Recognition of a BrnT family toxin by an antibody Fv

The target was a BrnT family toxin from Gemmatimonadota, possibly a single domain of the protein.

Target sequence: MAILPDYFPDLEGFQWDAGNQAKNWDGHQVASGEIEQSFFNRPVIVAADRKHSRVEARHYLLGRSNEGRELTITFTIRGRLIRPIMARPMSRRERREYAQRKAVEAEGT

Starting design: VH: EVKLLESGPGLVQPSQTLSLTCTVSGFSLTTSLISWVRQPPGKGLEWIAAINPNGYKEYNSALKSRLSINRDTSKSQVFLKMNSLQTEDTAIYFCTRIRFFIFETYWGPGTMVTVSS VL: DIQMTQSPPSLSASLGDKVTITCQASQDIYKNLAWYQQKPGKAPRQLIRYASRLALGTPSRFSGSGSGRDFSFSISNVASEDIASYYCLQTGSPPTFGAGTKLEIK

Predicted structure:
């Protein structure tokens, strides 16, 4: 299945607040619903974002919306909740990594 | 097989300290969030405390001054302490694990704690 | 802390009815709400998470909706196995349960 870090599956929702709910997602026009969908649709790749972790650990997710849009989402964990920070279409490198994961999961079925 | 099992003293006296243990199997505490929930007889559910895989701890605000949650990952155990017990703390105490993104939940069978002189 | 006002506290239904239970949060909790079923003498079972997403094994006759402060939980085509108490839980920090709703069959 999808690779998930440590306790990621045990999180209990999303934190949306004034700082991120009305955000114009960096001109990429990614709706909050597409962000949420990407965490539920398979496959997913989740990894630590060590270069951007200062006070709170940051992570990124490679996933897809219900309509198949391939997205990269940066987020933090606030207690038991996911707080999205940024969302954009995957880079070429990320799409290649994601495609490899899809192939591995298809063979494992 | 994922399992959680609570154990505790059963009967305790007012003003004493409650010590509860949740023993888990089938998974590692280093990758799991464990919570405690209690239920007084004939009454509703009350969320008590949780411990995150990174050591973050969270408590019910009304009970916080009396609560402590800890874990020993090598023994697969989560501990709950509650000081200054009163008869109103009589309840069944459950430990639980919620697997949010894979749509699963696991509960222990609960352990009854009676606070009576 | 966030208070959850759950209603009704009890309700009676006939087999095949649709029943609806509500929870109102004291502040905006977005979709951070779960619904639990507890049968007598048993540990609770989560039926719904994130307001409307069914947990594994939850029959499709159960549904949840809402966001913000107002949430609903419904059982269509009530069956005898649905005799239980039902609780909402807001999953923000710290989590808090509603007071519960006891469902009985007439």
């Amino acid at each position: 299945m999808a690779i998930l870090p440590d306790y990621f599956p045990d999180l209990e929702g999303f934190q949306w607040d004034a700082g991120n709910q009305a955000k114009n997602w960096d001109g990429h026009q990614v709706a909050s619903g597409e962000i949420e969908q990407s965490f539920f649709n398979r496959p997913v790749i989740v990894a630590a974002d060590r270069k951007h972790s200062r006070v709170e650990a940051r992570h990124y997710l490679l996933g897809r919306s219900n309509e198949g849009r391939e997205l990269t989402i940066t987020f933090t964990i606030r207690g038991r909740l996911i707080r999205p920070i940024m969302a954009r279409p995957m880079s070429r490198r990320e799409r290649r990594e994601y495609a490899q994961r899809k192939a591995v999961e298809a063979e494992g079925t | 097989e994922v399992k959680l099992l609570e154990s505790g003293p059963g009967l305790v006296q007012p003003s004493q300290t409650l010590s509860l243990t949740c023993t888990v199997s089938g998974f590692s505490l280093t990758t799991s969030l464990i919570s405690w929930v209690r239920q007084p007889p004939g009454k509703g559910l009350e969320w008590i405390a949780a411990i995150n895989p990174n050591g973050y701890k969270e408590y019910n605000s009304a009970l916080k001054s009396r609560l402590s949650i800890n874990r020993d990952t090598s023994k697969s155990q989560v501990f709950l302490k509650m000081n200054s017990l009163q008869t109103e703390d009589t309840a069944i105490y459950f430990c639980t694990r919620i697997r949010f993104f894979i749509f699963e939940t696991y509960w222990g069978p609960g352990t009854m704690v009676t606070v009576s002189s | 802390d966030i208070q959850m006002t759950q209603s009704p506290p009890s309700l009676s239904a006939s087999l095949g009815d649709k029943v609806t239970i509500t929870c109102q949060a004291s502040q905006d909790i977005y979709k951070n709400l779960a619904w639990y079923q507890q049968k007598p003498g048993k540990a609770p079972r989560q039926l719904i998470r994130y307001a409307s997403r069914l947990a594994l094994g939850t029959p499709s006759r159960f549904s949840g909706s809402g966001s913000g402060r107002d949430f609903s939980f419904s059982i269509s085509n009530v069956a005898s196995e649905d005799i239980a108490s039902y609780y909402c839980l807001q999953t923000g920090s710290p989590p808090t349960f509603g007071a519960g709703t006891k469902l009985e069959i007439k």

Residues are numbered sequentially along each chain, not by an antibody convention. All structures and outcomes described here were computed, and none was checked by experiment.

The starting Fv sat across the target segment from D6 to W16, the helical residues E36, F39 and F40, and the loop bearing G79 and R80. Heavy CDR-H3 laid F100, F101 and F103 against a largely nonpolar surface, while heavy R97 and R99 paired with target D10. CDR-H1 and CDR-H2 met target D6, Y7, D10, G79 and R80. The light chain lay along target E12, F14, W16, E36 and F40 and also reached R80. Each variant was compared with its parent, the best design up to that point.

1. Heavy T31S removed a methyl group from a CDR-H1 residue that rested against target D6. The variant was a better predicted binder and became the parent. Serine kept the D6 contact and added a main-chain hydrogen bond with target Y7, perhaps because the loop settled slightly differently against the target.

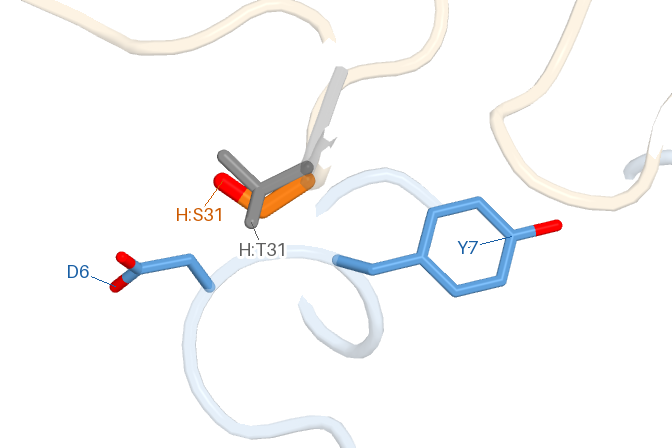
Heavy T31S beside target D6 and Y7, with the old side chain in gray, the new one in orange and target residues in blue. In every panel, a dashed line is a polar contact in that particular model; only those that persist from model to model count as bonds in the text.

2. Heavy I102R, heavy T105S and light R53M were made together. Heavy I102 had lain against target P9, heavy T105 had no lasting contact, and light R53 had leaned on target F40. The result was a better predicted binder, and all three substitutions were carried forward. Heavy R102 only grazed P9, heavy S105 stayed clear of the target, and light M53 retained the F40 contact. Methionine plausibly suited that aromatic ring better than a charged side chain did, but its contribution was not isolated.

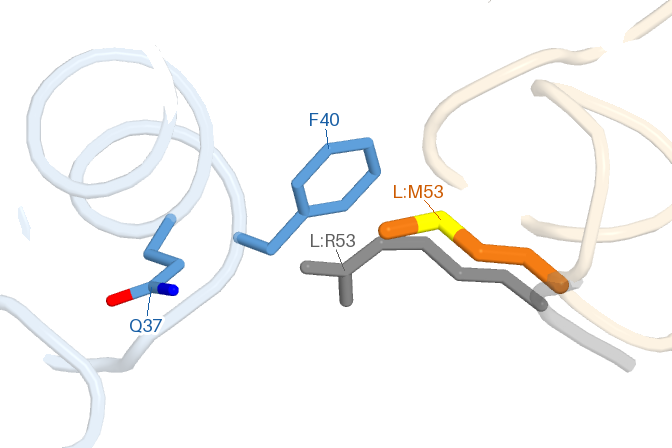
Light R53M with target Q37 and F40.

3. Heavy S31N was paired with light S93H. The heavy serine had touched target D6, and the light serine, in CDR-L3, had brushed target R80 and L81. Predicted binding was essentially unchanged, so the parent stayed. Light H93 lay against target G79, R80 and L81 and hydrogen-bonded to the R78 backbone. However, heavy N31 left D6, and the hydrogen bonds from heavy N54 to target Y7 and from light Y30 to target Q21 disappeared. Gains and losses may have cancelled.

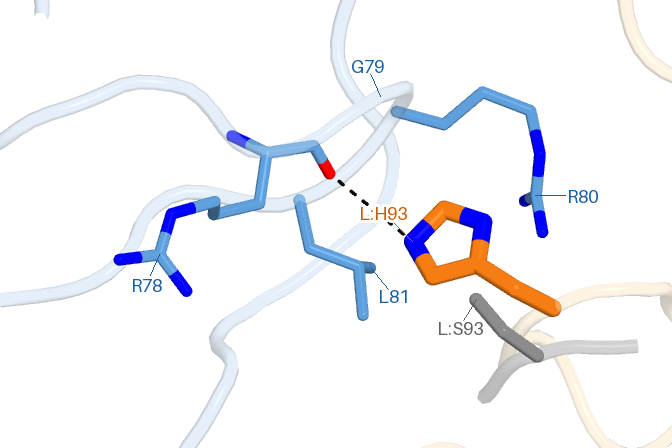
Light S93H with target R78, G79, R80 and L81.

4. Heavy F100L replaced a CDR-H3 ring that covered target L11, E12, G13 and F40, at a position whose main chain bonded to that of target P9. This variant was neither a better nor a poorer predicted binder and was not retained. Leucine preserved the hydrogen bond and all the packing except that on G13, suggesting that the site did not require an aromatic ring.

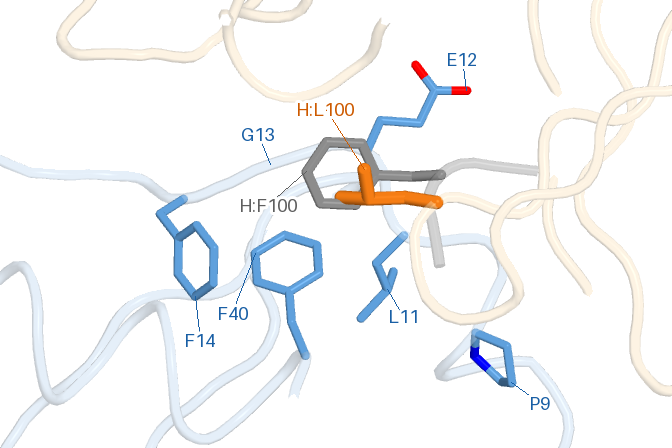
Heavy F100L with target P9, L11, E12, G13, F14 and F40.

5. Heavy E58N substituted a shorter, neutral amide for the CDR-H2 carboxylate that formed a salt bridge with target R80. A poorer predicted binder resulted, and glutamate was kept. Asparagine made no sustained contact with the target, probably lacking both the charge and the reach to engage the arginine.

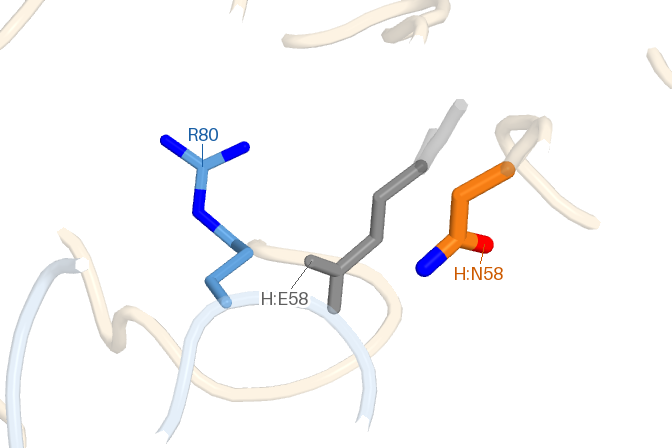
Heavy E58N with target R80.

6. Light T91N altered a CDR-L3 residue that hydrogen-bonded to the backbone of target E12 and, through its own backbone, to target R80. As a predicted binder the variant matched the parent, which was retained. Asparagine reproduced both bonds and added packing against E12. Either small polar side chain apparently served here.

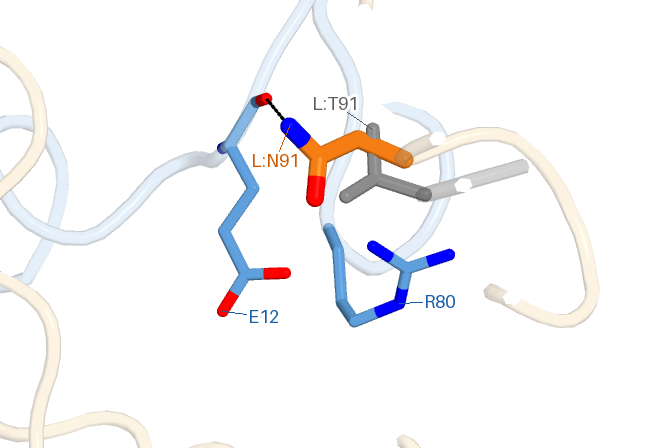
Light T91N with target E12 and R80.

7. Heavy S31N was next made alone, again replacing the serine beside target D6. It left predicted binding about level and was not adopted. Asparagine bonded to the backbone of target Y7 and made a main-chain bond with target D10, but heavy P53 and N54 lost their hold on Y7. The substitution seemed to trade one set of contacts for another. Comparison with variant 3 also implied that light S93H had added little.

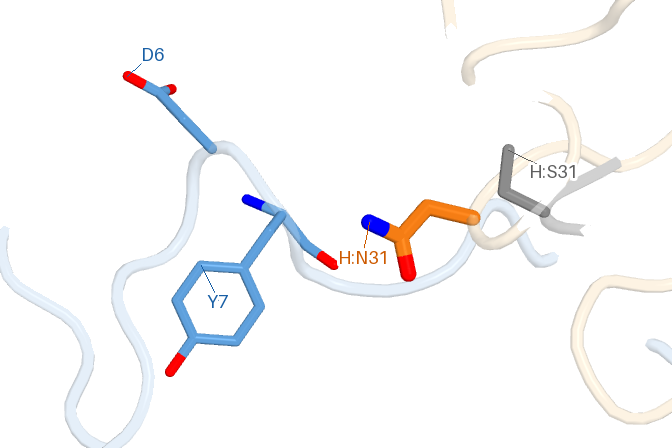
Heavy S31N with target D6 and Y7.

8. Heavy F101Y, heavy F103N and light Y30D changed three aromatic residues. Heavy F101 had nestled among target F8, P9, F39, F40 and I82, heavy F103 had rested on F40, and light Y30 had met target W16 and Q21. The combination was a poorer predicted binder and was dropped. Heavy Y101 left the nonpolar cluster for target L4, and heavy N103 lost contact. Light D30 still touched W16 but brought its negative charge near target E36. Any of these changes could have been responsible.

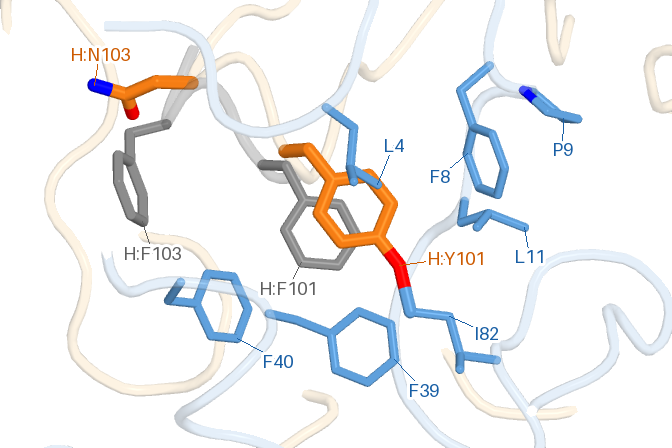
Heavy F101Y and F103N with target L4, F8, P9, L11, F39, F40 and I82.

9. Heavy L33R, heavy F101W and light G92R each enlarged an interface residue. Heavy L33 had touched target R80 and bonded through its backbone to D10, heavy F101 had occupied the nonpolar cluster, and the light G92 backbone had bonded to R80. This was a far poorer predicted binder, and the parent stood. The complex could not be modelled reliably, so new contacts could not be assigned. Crowding, or repulsion between the added arginines and target R80, remained possible explanations.

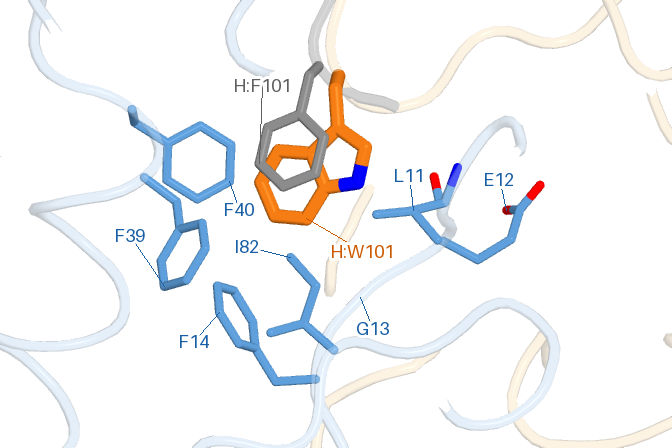
Heavy F101W with target L11, E12, G13, F14, F39, F40 and I82.

10. Heavy S31R and heavy F100M replaced the serine at target D6 and the ring over target L11, E12, G13 and F40. Together they gave a better predicted binder, which became the parent. Heavy M100 kept the main-chain bond to target P9 and the packing on E12, G13 and F40, while neighbouring heavy F101 took up L11. Heavy R31 only skimmed target P5, Y7 and D10. A flexible methionine may have let CDR-H3 seat better, or the arginine may have complemented this acidic region. Neither substitution was tried alone.

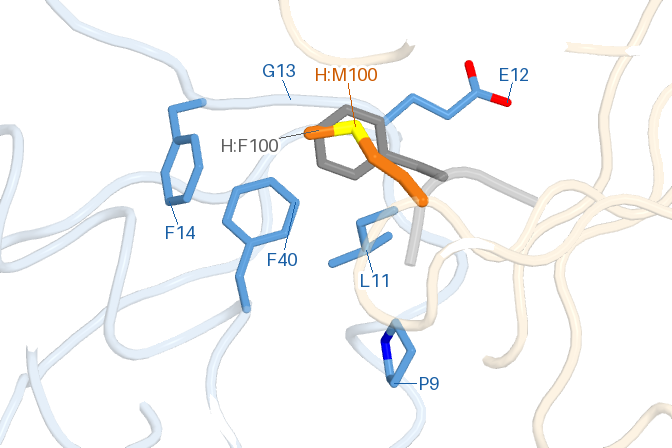
Heavy F100M with target P9, L11, E12, G13, F14 and F40.

11. Heavy L33W put an indole in place of the CDR-H1 leucine that lay between target D10 and R80 and bonded through its backbone to D10. The variant proved a far poorer predicted binder and was discarded. Tryptophan touched target D10, G79 and R80, but the backbone bond was lost, as were the contacts of heavy N52 and Y56 with G79. Its bulk probably pushed the target loop away from CDR-H2.

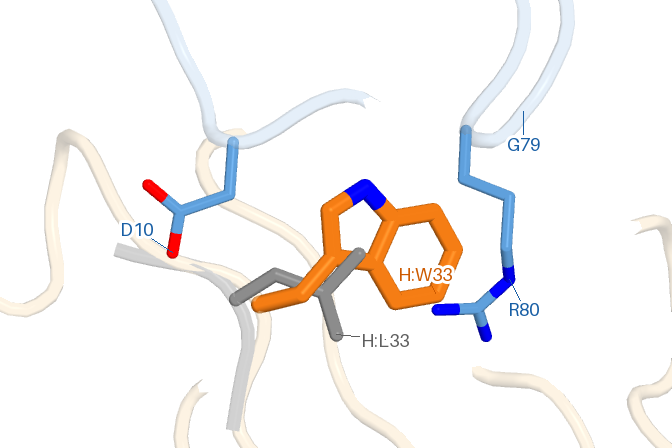
Heavy L33W with target D10, G79 and R80, the old binder being superimposed on the new pose.

12. Heavy L33Y was combined with light N32S and light P94L. Besides the leucine between target D10 and R80, these affected an asparagine bonded to the backbone of target F14 and a proline at the fringe of R80. The parent was kept, as this was a much poorer predicted binder. No dependable binding geometry emerged. The result was consistent with limited room at heavy position 33, although the light substitutions could also have contributed.

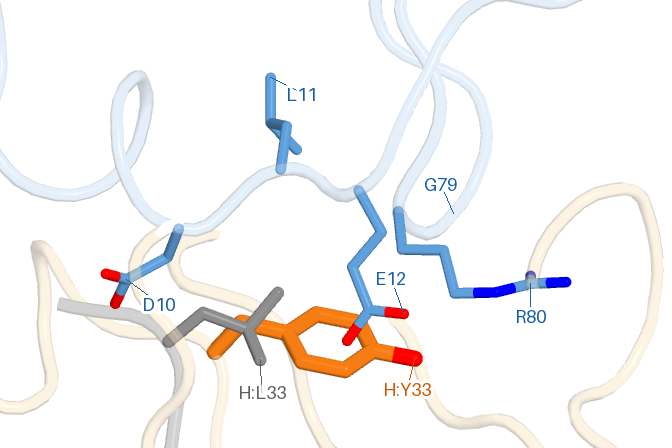
Heavy L33Y with target D10, L11, E12, G79 and R80.

13. Heavy N54K exchanged the CDR-H2 amide that hydrogen-bonded to target Y7 for a long, positive side chain. It made the Fv a poorer predicted binder and was not carried forward. Lysine found no stable partner on the target, suggesting that the short amide was better placed to meet the tyrosine.

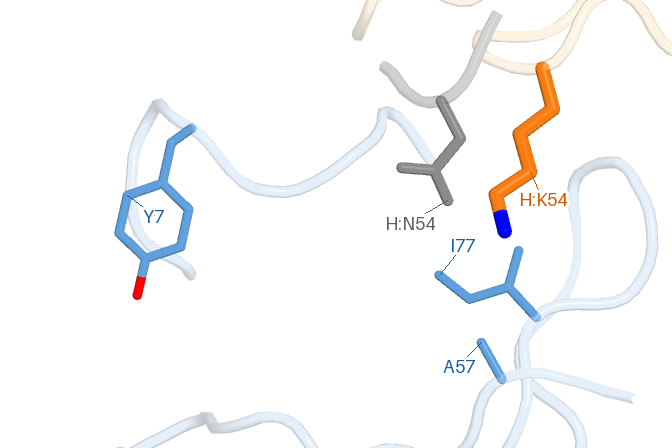
Heavy N54K with target Y7, A57 and I77.

14. Heavy F101R placed a charge at the position that contacted target F8, P9, L11, F14, F39, F40 and I82. The outcome was a far poorer predicted binder, and phenylalanine remained. Arginine made no persistent contact. Its neighbours loosened too: heavy M100 lost its main-chain bond to target P9, and heavy R97 its packing on D10. The phenyl ring had probably anchored CDR-H3 in a pocket too nonpolar for a guanidinium group.

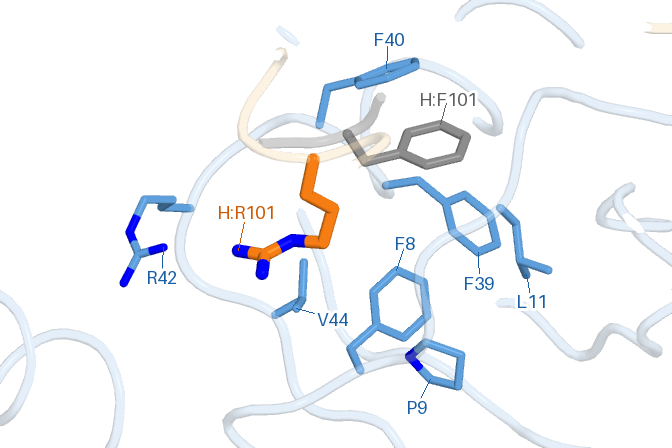
Heavy F101R with target F8, P9, L11, F39, F40, R42 and V44.

15. Light Y50L replaced a CDR-L2 tyrosine that lay against target F14, E36 and F40 and hydrogen-bonded to E36. The variant, a poorer predicted binder, was set aside. Leucine still reached both phenylalanines but lost E36 entirely, and heavy F101 slipped off target L11 and F14. Tyrosine seemed to suit this mixed surface by offering a ring to the aromatic residues and a hydroxyl to the carboxylate.

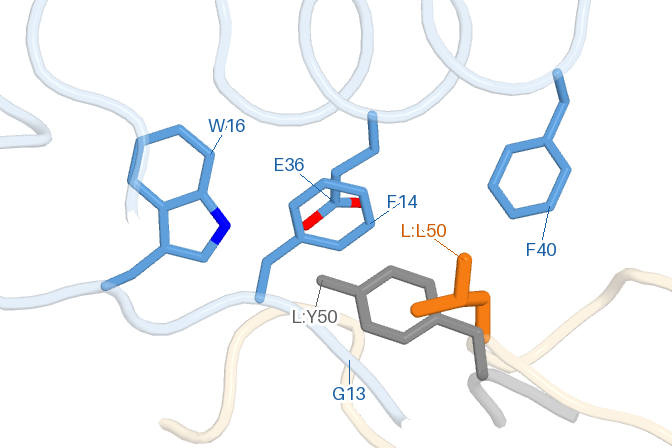
Light Y50L with target G13, F14, W16, E36 and F40.

16. Heavy P53V removed the CDR-H2 proline that rested on target Y7. This yielded a far poorer predicted binder, so proline was retained. Valine still touched Y7, although heavy R97 and R102 lost their packing on target D10 and P9, respectively. These changes did not readily explain so large an effect. Proline may have been holding the loop in shape.

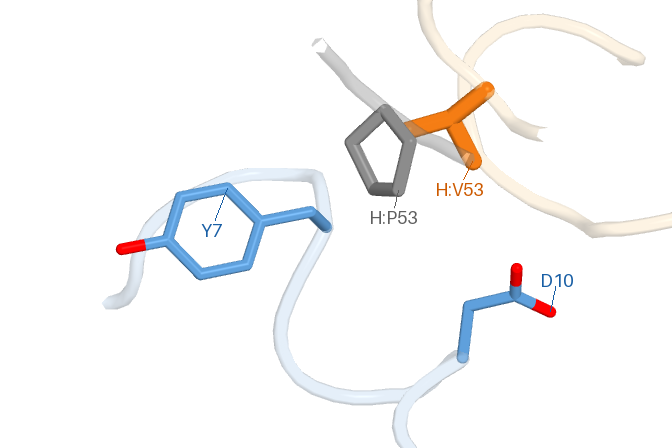
Heavy P53V with target Y7 and D10.

17. Heavy S32A, light Y50T and light T91R were introduced together. Heavy S32 had grazed target D10, light Y50 had spanned target F14, E36 and F40, and light T91 had bonded to target E12 and R80. The variant was a much poorer predicted binder and did not replace the parent. Heavy A32 remained marginal, and light T50 kept only a glancing contact with F40. Light R91 gained a salt bridge with E12 but gave up the bond to its backbone. Given variant 15, losing the tyrosine probably contributed, though the effects were not separated.

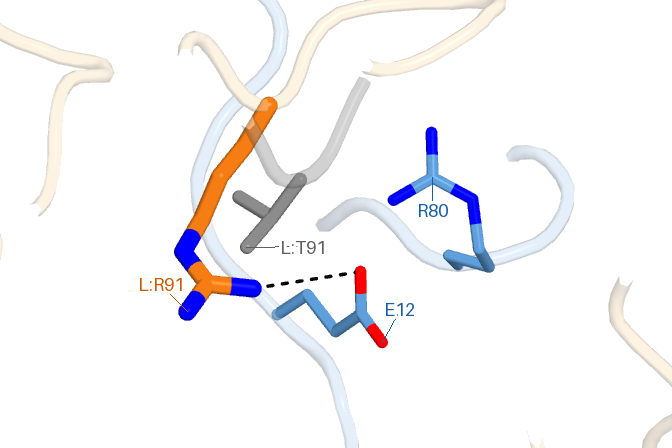
Light T91R with target E12 and R80.

Variant 10 was the best design overall and a far better predicted binder than the starting Fv. It carried heavy T31R, F100M, I102R and T105S, together with light R53M. In its confidently modelled interface, heavy R102 formed a salt bridge with target D6, while also lying near the like-charged target R42.

Final design: VH: EVKLLESGPGLVQPSQTLSLTCTVSGFSLTRSLISWVRQPPGKGLEWIAAINPNGYKEYNSALKSRLSINRDTSKSQVFLKMNSLQTEDTAIYFCTRIRMFRFESYWGPGTMVTVSS VL: DIQMTQSPPSLSASLGDKVTITCQASQDIYKNLAWYQQKPGKAPRQLIRYASMLALGTPSRFSGSGSGRDFSFSISNVASEDIASYYCLQTGSPPTFGAGTKLEIK

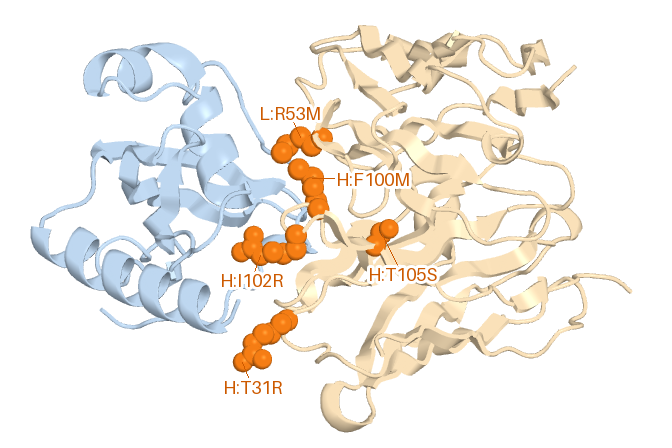
The whole final complex, with the target in pale blue, the binder in pale orange and side chains that differ from the start as orange spheres.

Against this target, the predictions favored a nonpolar anchor surrounded by well-placed polar groups. The anchor was heavy F101, in the pocket formed by target F8, P9, L11, F14, F39, F40 and I82. Beside it, heavy position 100 accepted phenylalanine, leucine or methionine, and heavy F103 and light M53 covered target F40. Around this core, the favored arrangement had tyrosine at light 50 for target F14 and E36, glutamate at heavy 58 for target R80, and proline and asparagine at heavy 53 and 54 for target Y7. Heavy R97 and R99 paired with target D10 in the final design but were never varied. Light 91 accepted either threonine or asparagine, and heavy 31 tolerated varied polar side chains.

The predictions disfavored a charge in the nonpolar pocket, side chains bulkier than leucine at heavy 33, replacement of the heavy 53 proline with valine, and removal of the polar partners of target Y7, E36 and R80. New contacts brought no predicted benefit in the variants where they came at the expense of established ones.